# Review of minibinder substitutions against a bacterial ABM domain-containing protein

The target is a bacterial ABM domain-containing protein.

Target sequence: MYGLIGKMIAAPGKRDDLIAILLEGIAGMPGCLSYIVAADPADADAIWITEVWDNAASHQASLSLPSVRAAIDRARPIIAGFGDSTVTTPVGGHGL

Starting binder sequence: SRLKRELARIVQRIVERYRNNFAKALDEIEALFERYRDSLDEVADAMLDLIEDDMFEAMMYQALLVRVVADDPEAARALERVVRRRAQ

Computed backbone of the complex, before any changes:
Amino acid sequence: MYGLIGKMIAAPGKRDDLIAILLEGIAGMPGCLSYIVAADPADADAIWITEVWDNAASHQASLSLPSVRAAIDRARPIIAGFGDSTVTTPVGGHGL
Amino acid sequence: SRLKRELARIVQRIVERYRNNFAKALDEIEALFERYRDSLDEVADAMLDLIEDDMFEAMMYQALLVRVVADDPEAARALERVVRRRAQ
């Protein structure tokens, strides 16, 4: 499995809009085992994303999906920046 | 390739400089794709390597790549070719 954990920073006041855009863009991704979008309770502009894929190739193929491209195109004007991210090797989890 | 490694270093420098300014980072990545119009497979391949191998900036690299190809059909086709080759 291939995992990614990272932090996105929305423009001030736009976090809920960014969450909605991301949730719309992630339906039906081949090889995606889990994709969780979470609000950071300590930073009103921050979002945590936790991704788990069956392998790195499925994750790379997702970057060509029309739904993913449409989501990032809509999100572009309200992304301020990114915090740290970490590539992981998931070994299991409830729901996986 | 030597070109792919050079392109990866260029992308890393852009992200290091502009990690808190996504719009400016995107402008610079778009300019990179334009400068290397005859080598789009290498640009896409370099960015995919960074996404897979750079454990601190992977999410920003993927957002930049997806956004550039959304408006650039030649770059989108190059990305698709590289992804298919890596999957085989």
């Amino acid at each position: 499995m291939y995992g990614l954990i990272g932090k996105m920073i929305a423009a001030p006041g736009k976090r809920d809009d960014l969450i909605a855009i991301l949730l719309e863009g992630i339906a039906g991704m081949p090889g995606c085992l889990s994709y969780i979008v979470a609000a950071d309770p300590a930073d009103a502009d921050a979002i945590w994303i936790t991704e788990v894929w069956d392998n790195a190739a499925s994750h790379q193929a997702s970057l060509s999906l029309p739904s993913v491209r449409a989501a990032i195109d809509r999100a572009r004007p309200i992304i301020a920046g990114f915090g740290d991210s970490t590539v992981t090797t998931p070994v299991g989890g409830h729901g996986l | 390739s030597r070109l792919k490694r050079e392109l990866a270093r260029i992308v890393q420098r852009i992200v290091e400089r502009y990690r808190n300014n996504f719009a400016k980072a995107l402008d610079e990545i778009e300019a990179l794709f334009e400068r290397y119009r005859d080598s789009l497979d290498e640009v896409a391949d370099a960015m995919l390597d960074l996404i897979e191998d750079d454990m601190f900036e992977a999410m920003m690299y993927q957002a930049l790549l997806v956004r550039v190809v959304a408006d650039d059909p030649e770059a989108a086709r190059a990305l698709e070719r590289v992804v298919r080759r890596r999957a085989q």

Every structure and every change in binding described here comes from computation, not from measurement.

Round 1. The starting design, the first reference, takes isoleucine in place of Met59. This helix 4 methionine lies against the target's Leu4, Gly6, Ile49 and Phe82, and its backbone hydrogen-bonds to Ser85. The mutant's predicted binding is greatly diminished, with no reliable bound structure. Isoleucine, shorter and branched near the backbone, probably cannot reach across these strands as methionine does. Met59 stays.

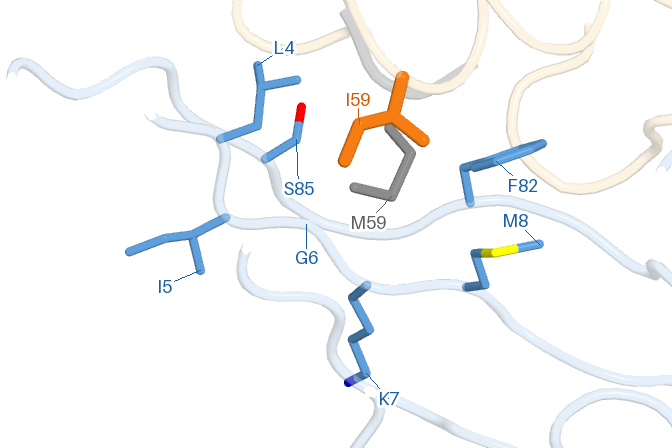
Isoleucine (orange) in place of Met59 (gray), with target residues in blue, including Leu4, Gly6, Phe82 and Ser85. The close-ups each come from a single predicted structure, whose polar contacts are dashed; the text counts only contacts that most of the models share.

Round 2. Helix 5 takes glutamine in place of Glu80, which forms a salt bridge with the target's Arg69. With glutamine there, the binder is predicted to fall far short of the reference, and its placement is uncertain. The two side chains are similar in size, so loss of the negative charge is the likely cause. The substitution is dropped.

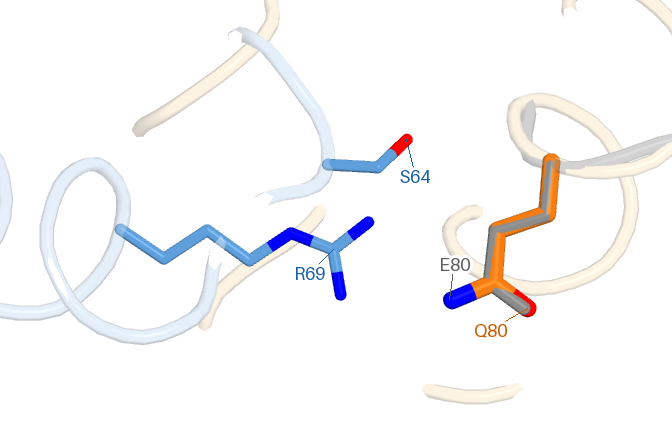
Glutamine in place of Glu80, overlaid on the reference pose near target Ser64 and Arg69.

Round 3. The binder takes tyrosine in place of Leu26, which rests on target Arg76, and aspartate in place of Ala76, which grazes target Arg69. Once both substitutions are made, the modelled interaction is severely undermined. No dependable structure emerges. Tyrosine may crowd the arginine, or aspartate may destabilize helix 5, but their effects cannot be separated. Neither is kept.

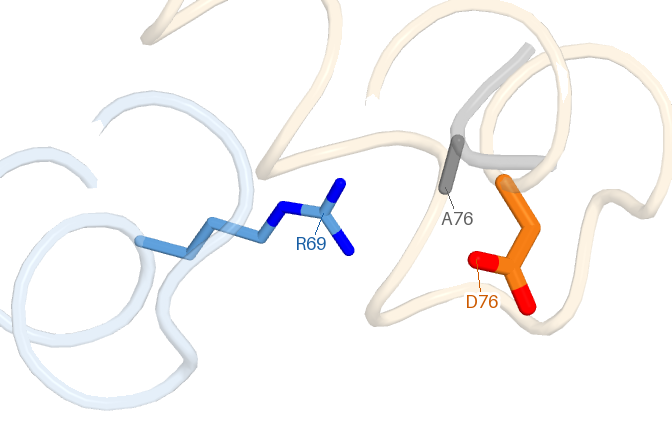
Aspartate in place of Ala76, overlaid on the reference pose near target Arg69.

Round 4. Helix 4 takes phenylalanine in place of Val66, which nestles among the target's Leu63, Val68, Arg69 and Ile72. Predicted binding drops sharply in this mutant, and its contacts cannot be assigned. A site that encloses valine probably lacks room for an aromatic ring. Val66 stays.

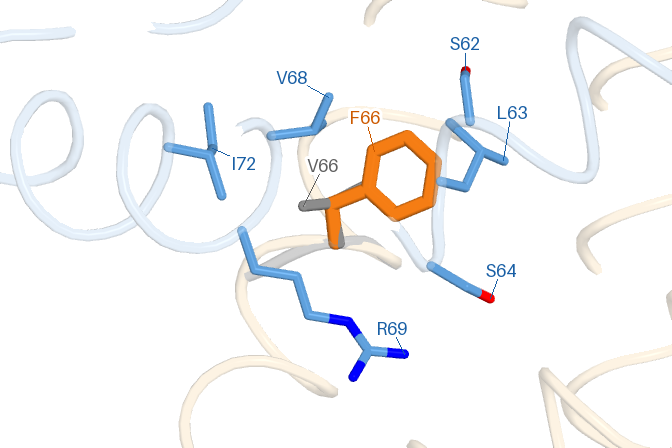
Phenylalanine in place of Val66, overlaid on the reference pose among target Leu63, Val68, Arg69 and Ile72.

Round 5. The binder takes threonine in place of Leu48, which touches target Gln60, and valine in place of Met60, which touches target Phe82. With this pair, it is expected to underperform the reference by a wide margin, and it has no clear bound position. Both replacements are shorter and less suited to helices, so either could loosen the packing. The reference is unchanged.

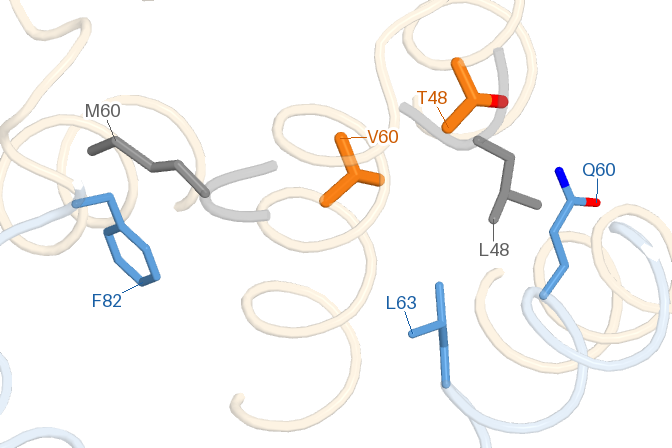
Threonine in place of Leu48 and valine in place of Met60, overlaid on the reference pose near target Gln60, Leu63 and Phe82.

Round 6. Helix 4 takes glutamine in place of Ala70, which only brushes target Arg69. Once the substitution is made, the computed interaction is weakened, though less severely than in the preceding rounds. The new contacts are uncertain, but a longer side chain may obstruct the arginine. Ala70 stays.

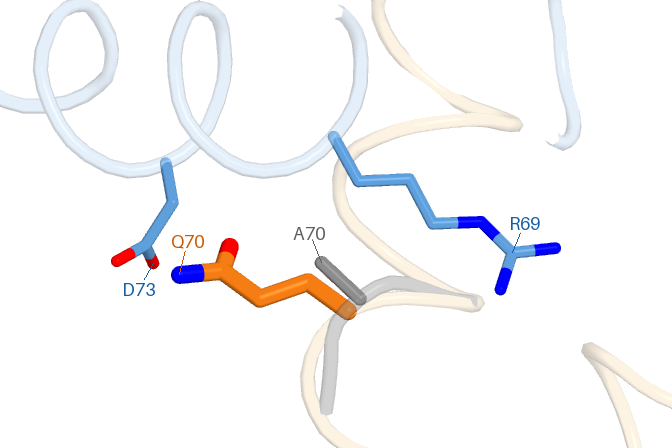
Glutamine in place of Ala70, overlaid on the reference pose near target Arg69 and Asp73.

Round 7. Helix 2 takes isoleucine in place of Phe22, whose ring lies against the target's Arg76, Ile79 and Phe82. The mutant's predicted binding is much diminished, with no trustworthy complex to inspect. Isoleucine probably covers less of this patch than the broad, flat ring does. Phe22 is retained.

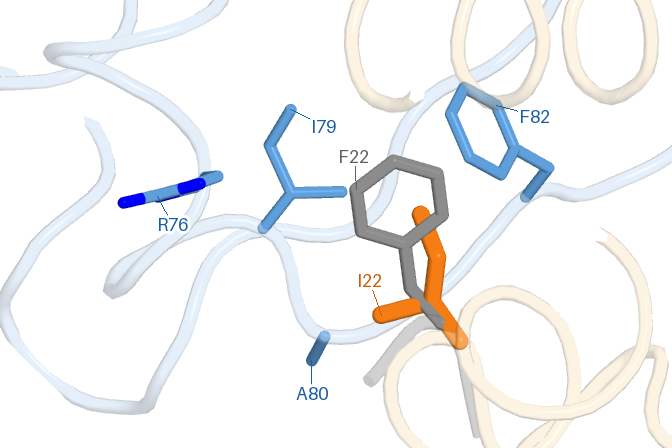
Isoleucine in place of Phe22, beside target Arg76, Ile79, Ala80 and Phe82.

Round 8. The binder's loops take tryptophan in place of Asn21, which grazes target Ala80, and valine in place of Asp54, which has no lasting target contact. With both present, the binder is predicted to trail the reference badly and cannot be placed reliably. The contacts do not explain this result, although either substitution might distort its loop. Both are discarded.

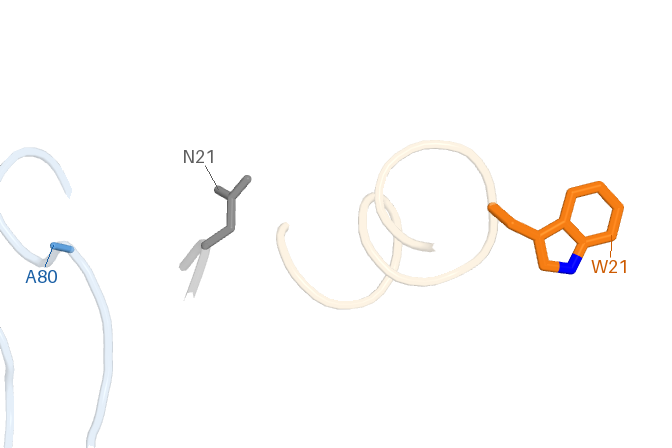
Tryptophan in place of Asn21, overlaid on the reference pose near target Ala80.

Round 9. The binder takes lysine in place of Arg19 and methionine in place of Val66. Arg19 reaches from a loop to pair with target Asp84 and hydrogen-bond to the backbone of target Gly83, while Val66 occupies the site described in round 4. Once both are replaced, the modelled interaction is greatly weakened and its geometry is unclear. Lysine may fail to bridge both partners, and methionine, like phenylalanine, may be too large at position 66. Either could be responsible, and neither is kept.

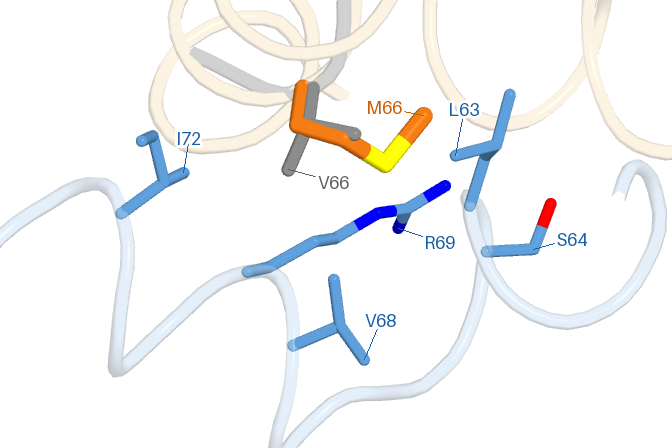
Methionine in place of Val66, overlaid on the reference pose among target Leu63, Val68, Arg69 and Ile72.

Round 10. Helix 4 takes proline in place of Asp71, which sits near the like-charged target Asp73. The mutant's computed binding falls steeply, leaving no credible bound structure. Proline removes the presumed repulsion, but it offers the target's acid no partner and may strain the backbone. The reference stands.

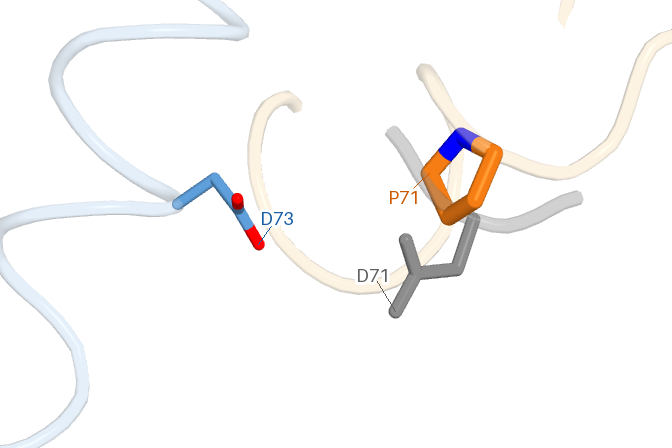
Proline in place of Asp71, overlaid on the reference pose near target Asp73.

Round 11. Helix 4 takes phenylalanine in place of Asp71, again opposite target Asp73. With the ring there, the binder is predicted to perform far below the reference, and its contacts are unresolved. Removing the negative charge seems insufficient, perhaps because nonpolar residues suit this charged neighborhood poorly. Phenylalanine is not kept.

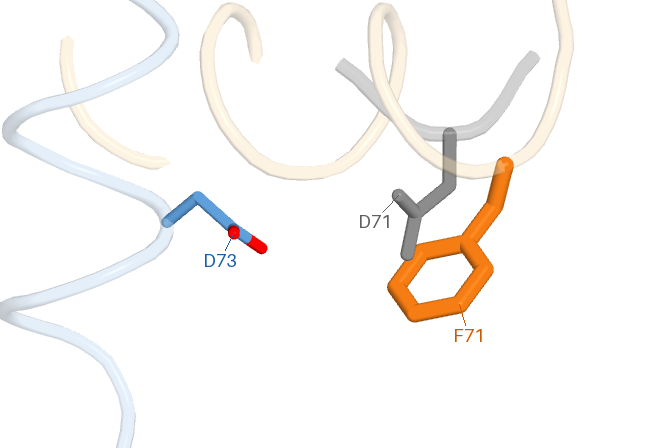
Phenylalanine in place of Asp71, overlaid on the reference pose near target Asp73.

Round 12. The binder takes tryptophan in place of Asn21, beside target Ala80, and leucine in place of Gln62. This helix 4 glutamine hydrogen-bonds to the target's Glu51 and His59 and leans on its Leu63. Once both substitutions are made, the predicted interaction is badly undermined, with no dependable placement. Leucine cannot supply those hydrogen bonds, a plausible cause, but Trp21 also features in the loss in round 8 and may contribute. Both are dropped.

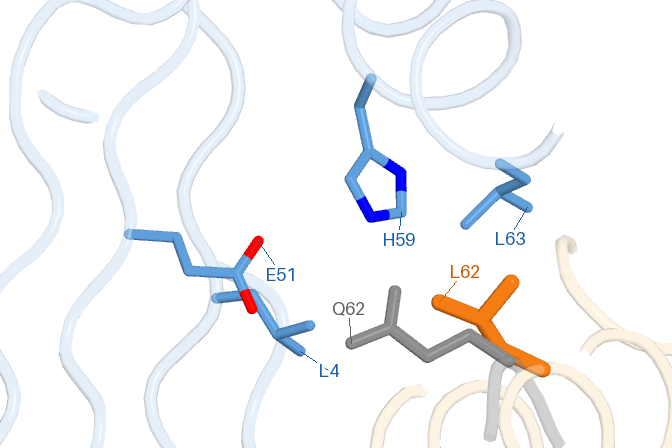
Leucine in place of Gln62, overlaid on the reference pose near target Leu4, Glu51, His59 and Leu63.

Round 13. The binder takes proline in place of Phe56, a loop residue whose backbone hydrogen-bonds to target Ser85, and arginine in place of Asp71, near target Asp73. The mutant's predicted binding is enhanced. Arg71 lies against Asp73 and forms a salt bridge with it, while Pro56 preserves the bonds to Ser85. The binder's Ala70 settles onto target Arg69, and its Met55 loses a backbone bond to target Thr86. Turning repulsion into attraction, which neither proline nor phenylalanine can do at position 71, is a likely reason, though Pro56 may also help by stiffening its loop. This variant becomes the reference.

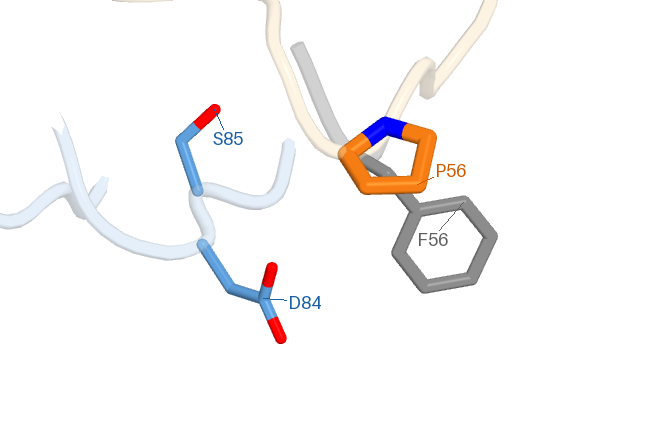
Proline in place of Phe56, beside target Asp84 and Ser85.

Round 14. Helix 4 takes threonine in place of Ala63, which touches target Phe82. With threonine there, the binder is predicted to outbind the reference. Thr63 keeps that contact and also reaches target Ile72, while the binder's Leu79 gains contact with target Ser64. The slightly larger side chain probably fills spare room between two hydrophobic residues. Thr63 is carried forward.

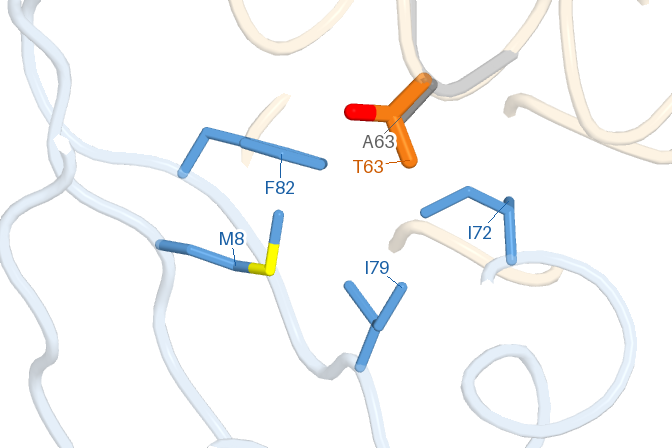
Threonine in place of Ala63, among target Met8, Ile72, Ile79 and Phe82.

Round 15. Helix 5 takes leucine in place of Ala76, which scarcely reaches target Arg69. Once the substitution is made, the modelled interaction is strengthened. Leu76 rests against the target's Ser64 and Arg69. Its nonpolar bulk probably covers surface that alanine leaves open, and it suits a helix better than the aspartate of round 3. Leu76 joins the reference.

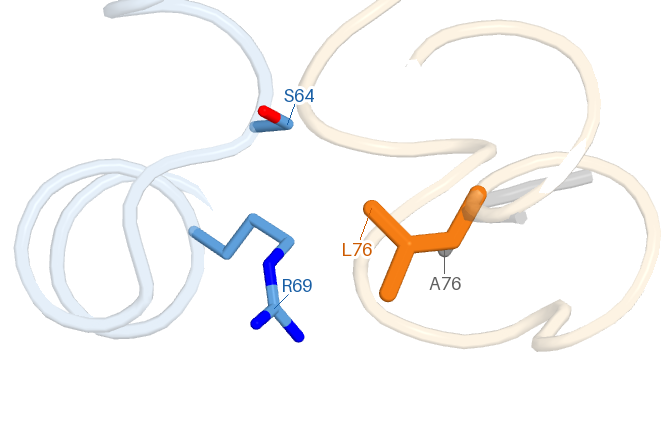
Leucine in place of Ala76, beside target Ser64 and Arg69.

Round 16. The binder takes glycine in place of Met55 and lysine in place of Pro56. Both old loop residues hydrogen-bond through their backbones to target Ser85, and Met55 also lies on target Val87. The mutant's predicted binding is enhanced. Gly55 only skims the target's Ser85, Thr86 and Val87, Lys56 keeps a backbone-to-backbone bond with Ser85, and the binder's Ala58 loses its bond to that serine. These sparser contacts do not explain the gain, though the pair may let the loop relax. Both substitutions are kept.

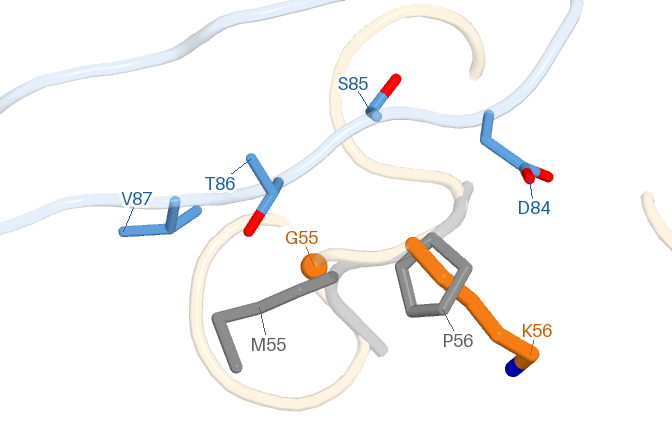
Glycine in place of Met55 and lysine in place of Pro56, beside target Asp84, Ser85, Thr86 and Val87.

The round 16 variant is the best of the series and is predicted to bind far better than the start. It carries Gly55, Lys56, Thr63, Arg71 and Leu76.

Final binder sequence: SRLKRELARIVQRIVERYRNNFAKALDEIEALFERYRDSLDEVADAMLDLIEDDGKEAMMYQTLLVRVVARDPEALRALERVVRRRAQ

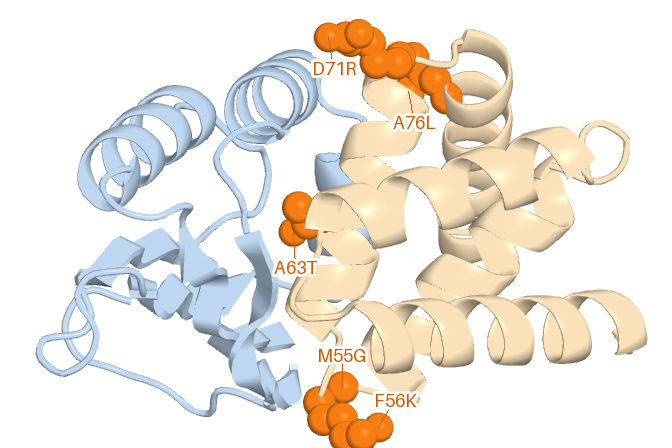
The final complex, with the target pale blue, the binder pale orange and side chains that differ from the start as orange spheres.

The predictions favor a closely fitted core on the binder's helix 4: a long, flexible methionine at 59 across the target's strands, threonine at 63 between target Ile72 and Phe82, and a compact valine at 66. Flanking it, they favor an aromatic ring at 22, a small residue at 70 and leucine at 76. In the loop, position 56 bonds to target Ser85 through its backbone and accepts quite different side chains.

The favored polar residues complement the target, with Arg71 facing target Asp73, Arg19 facing target Asp84, and Gln62 bonding to target Glu51 and His59. Support for these, as for the binder's Leu26, Leu48 and Met60, comes only from paired substitutions and modelled contacts. The binder's Glu80 is preferred over glutamine, although its salt bridge is not evident in the final model. The predictions argue against extra bulk at binder positions 66 and 70, isoleucine at 22 or 59, and a nonpolar residue opposite the target's Asp73.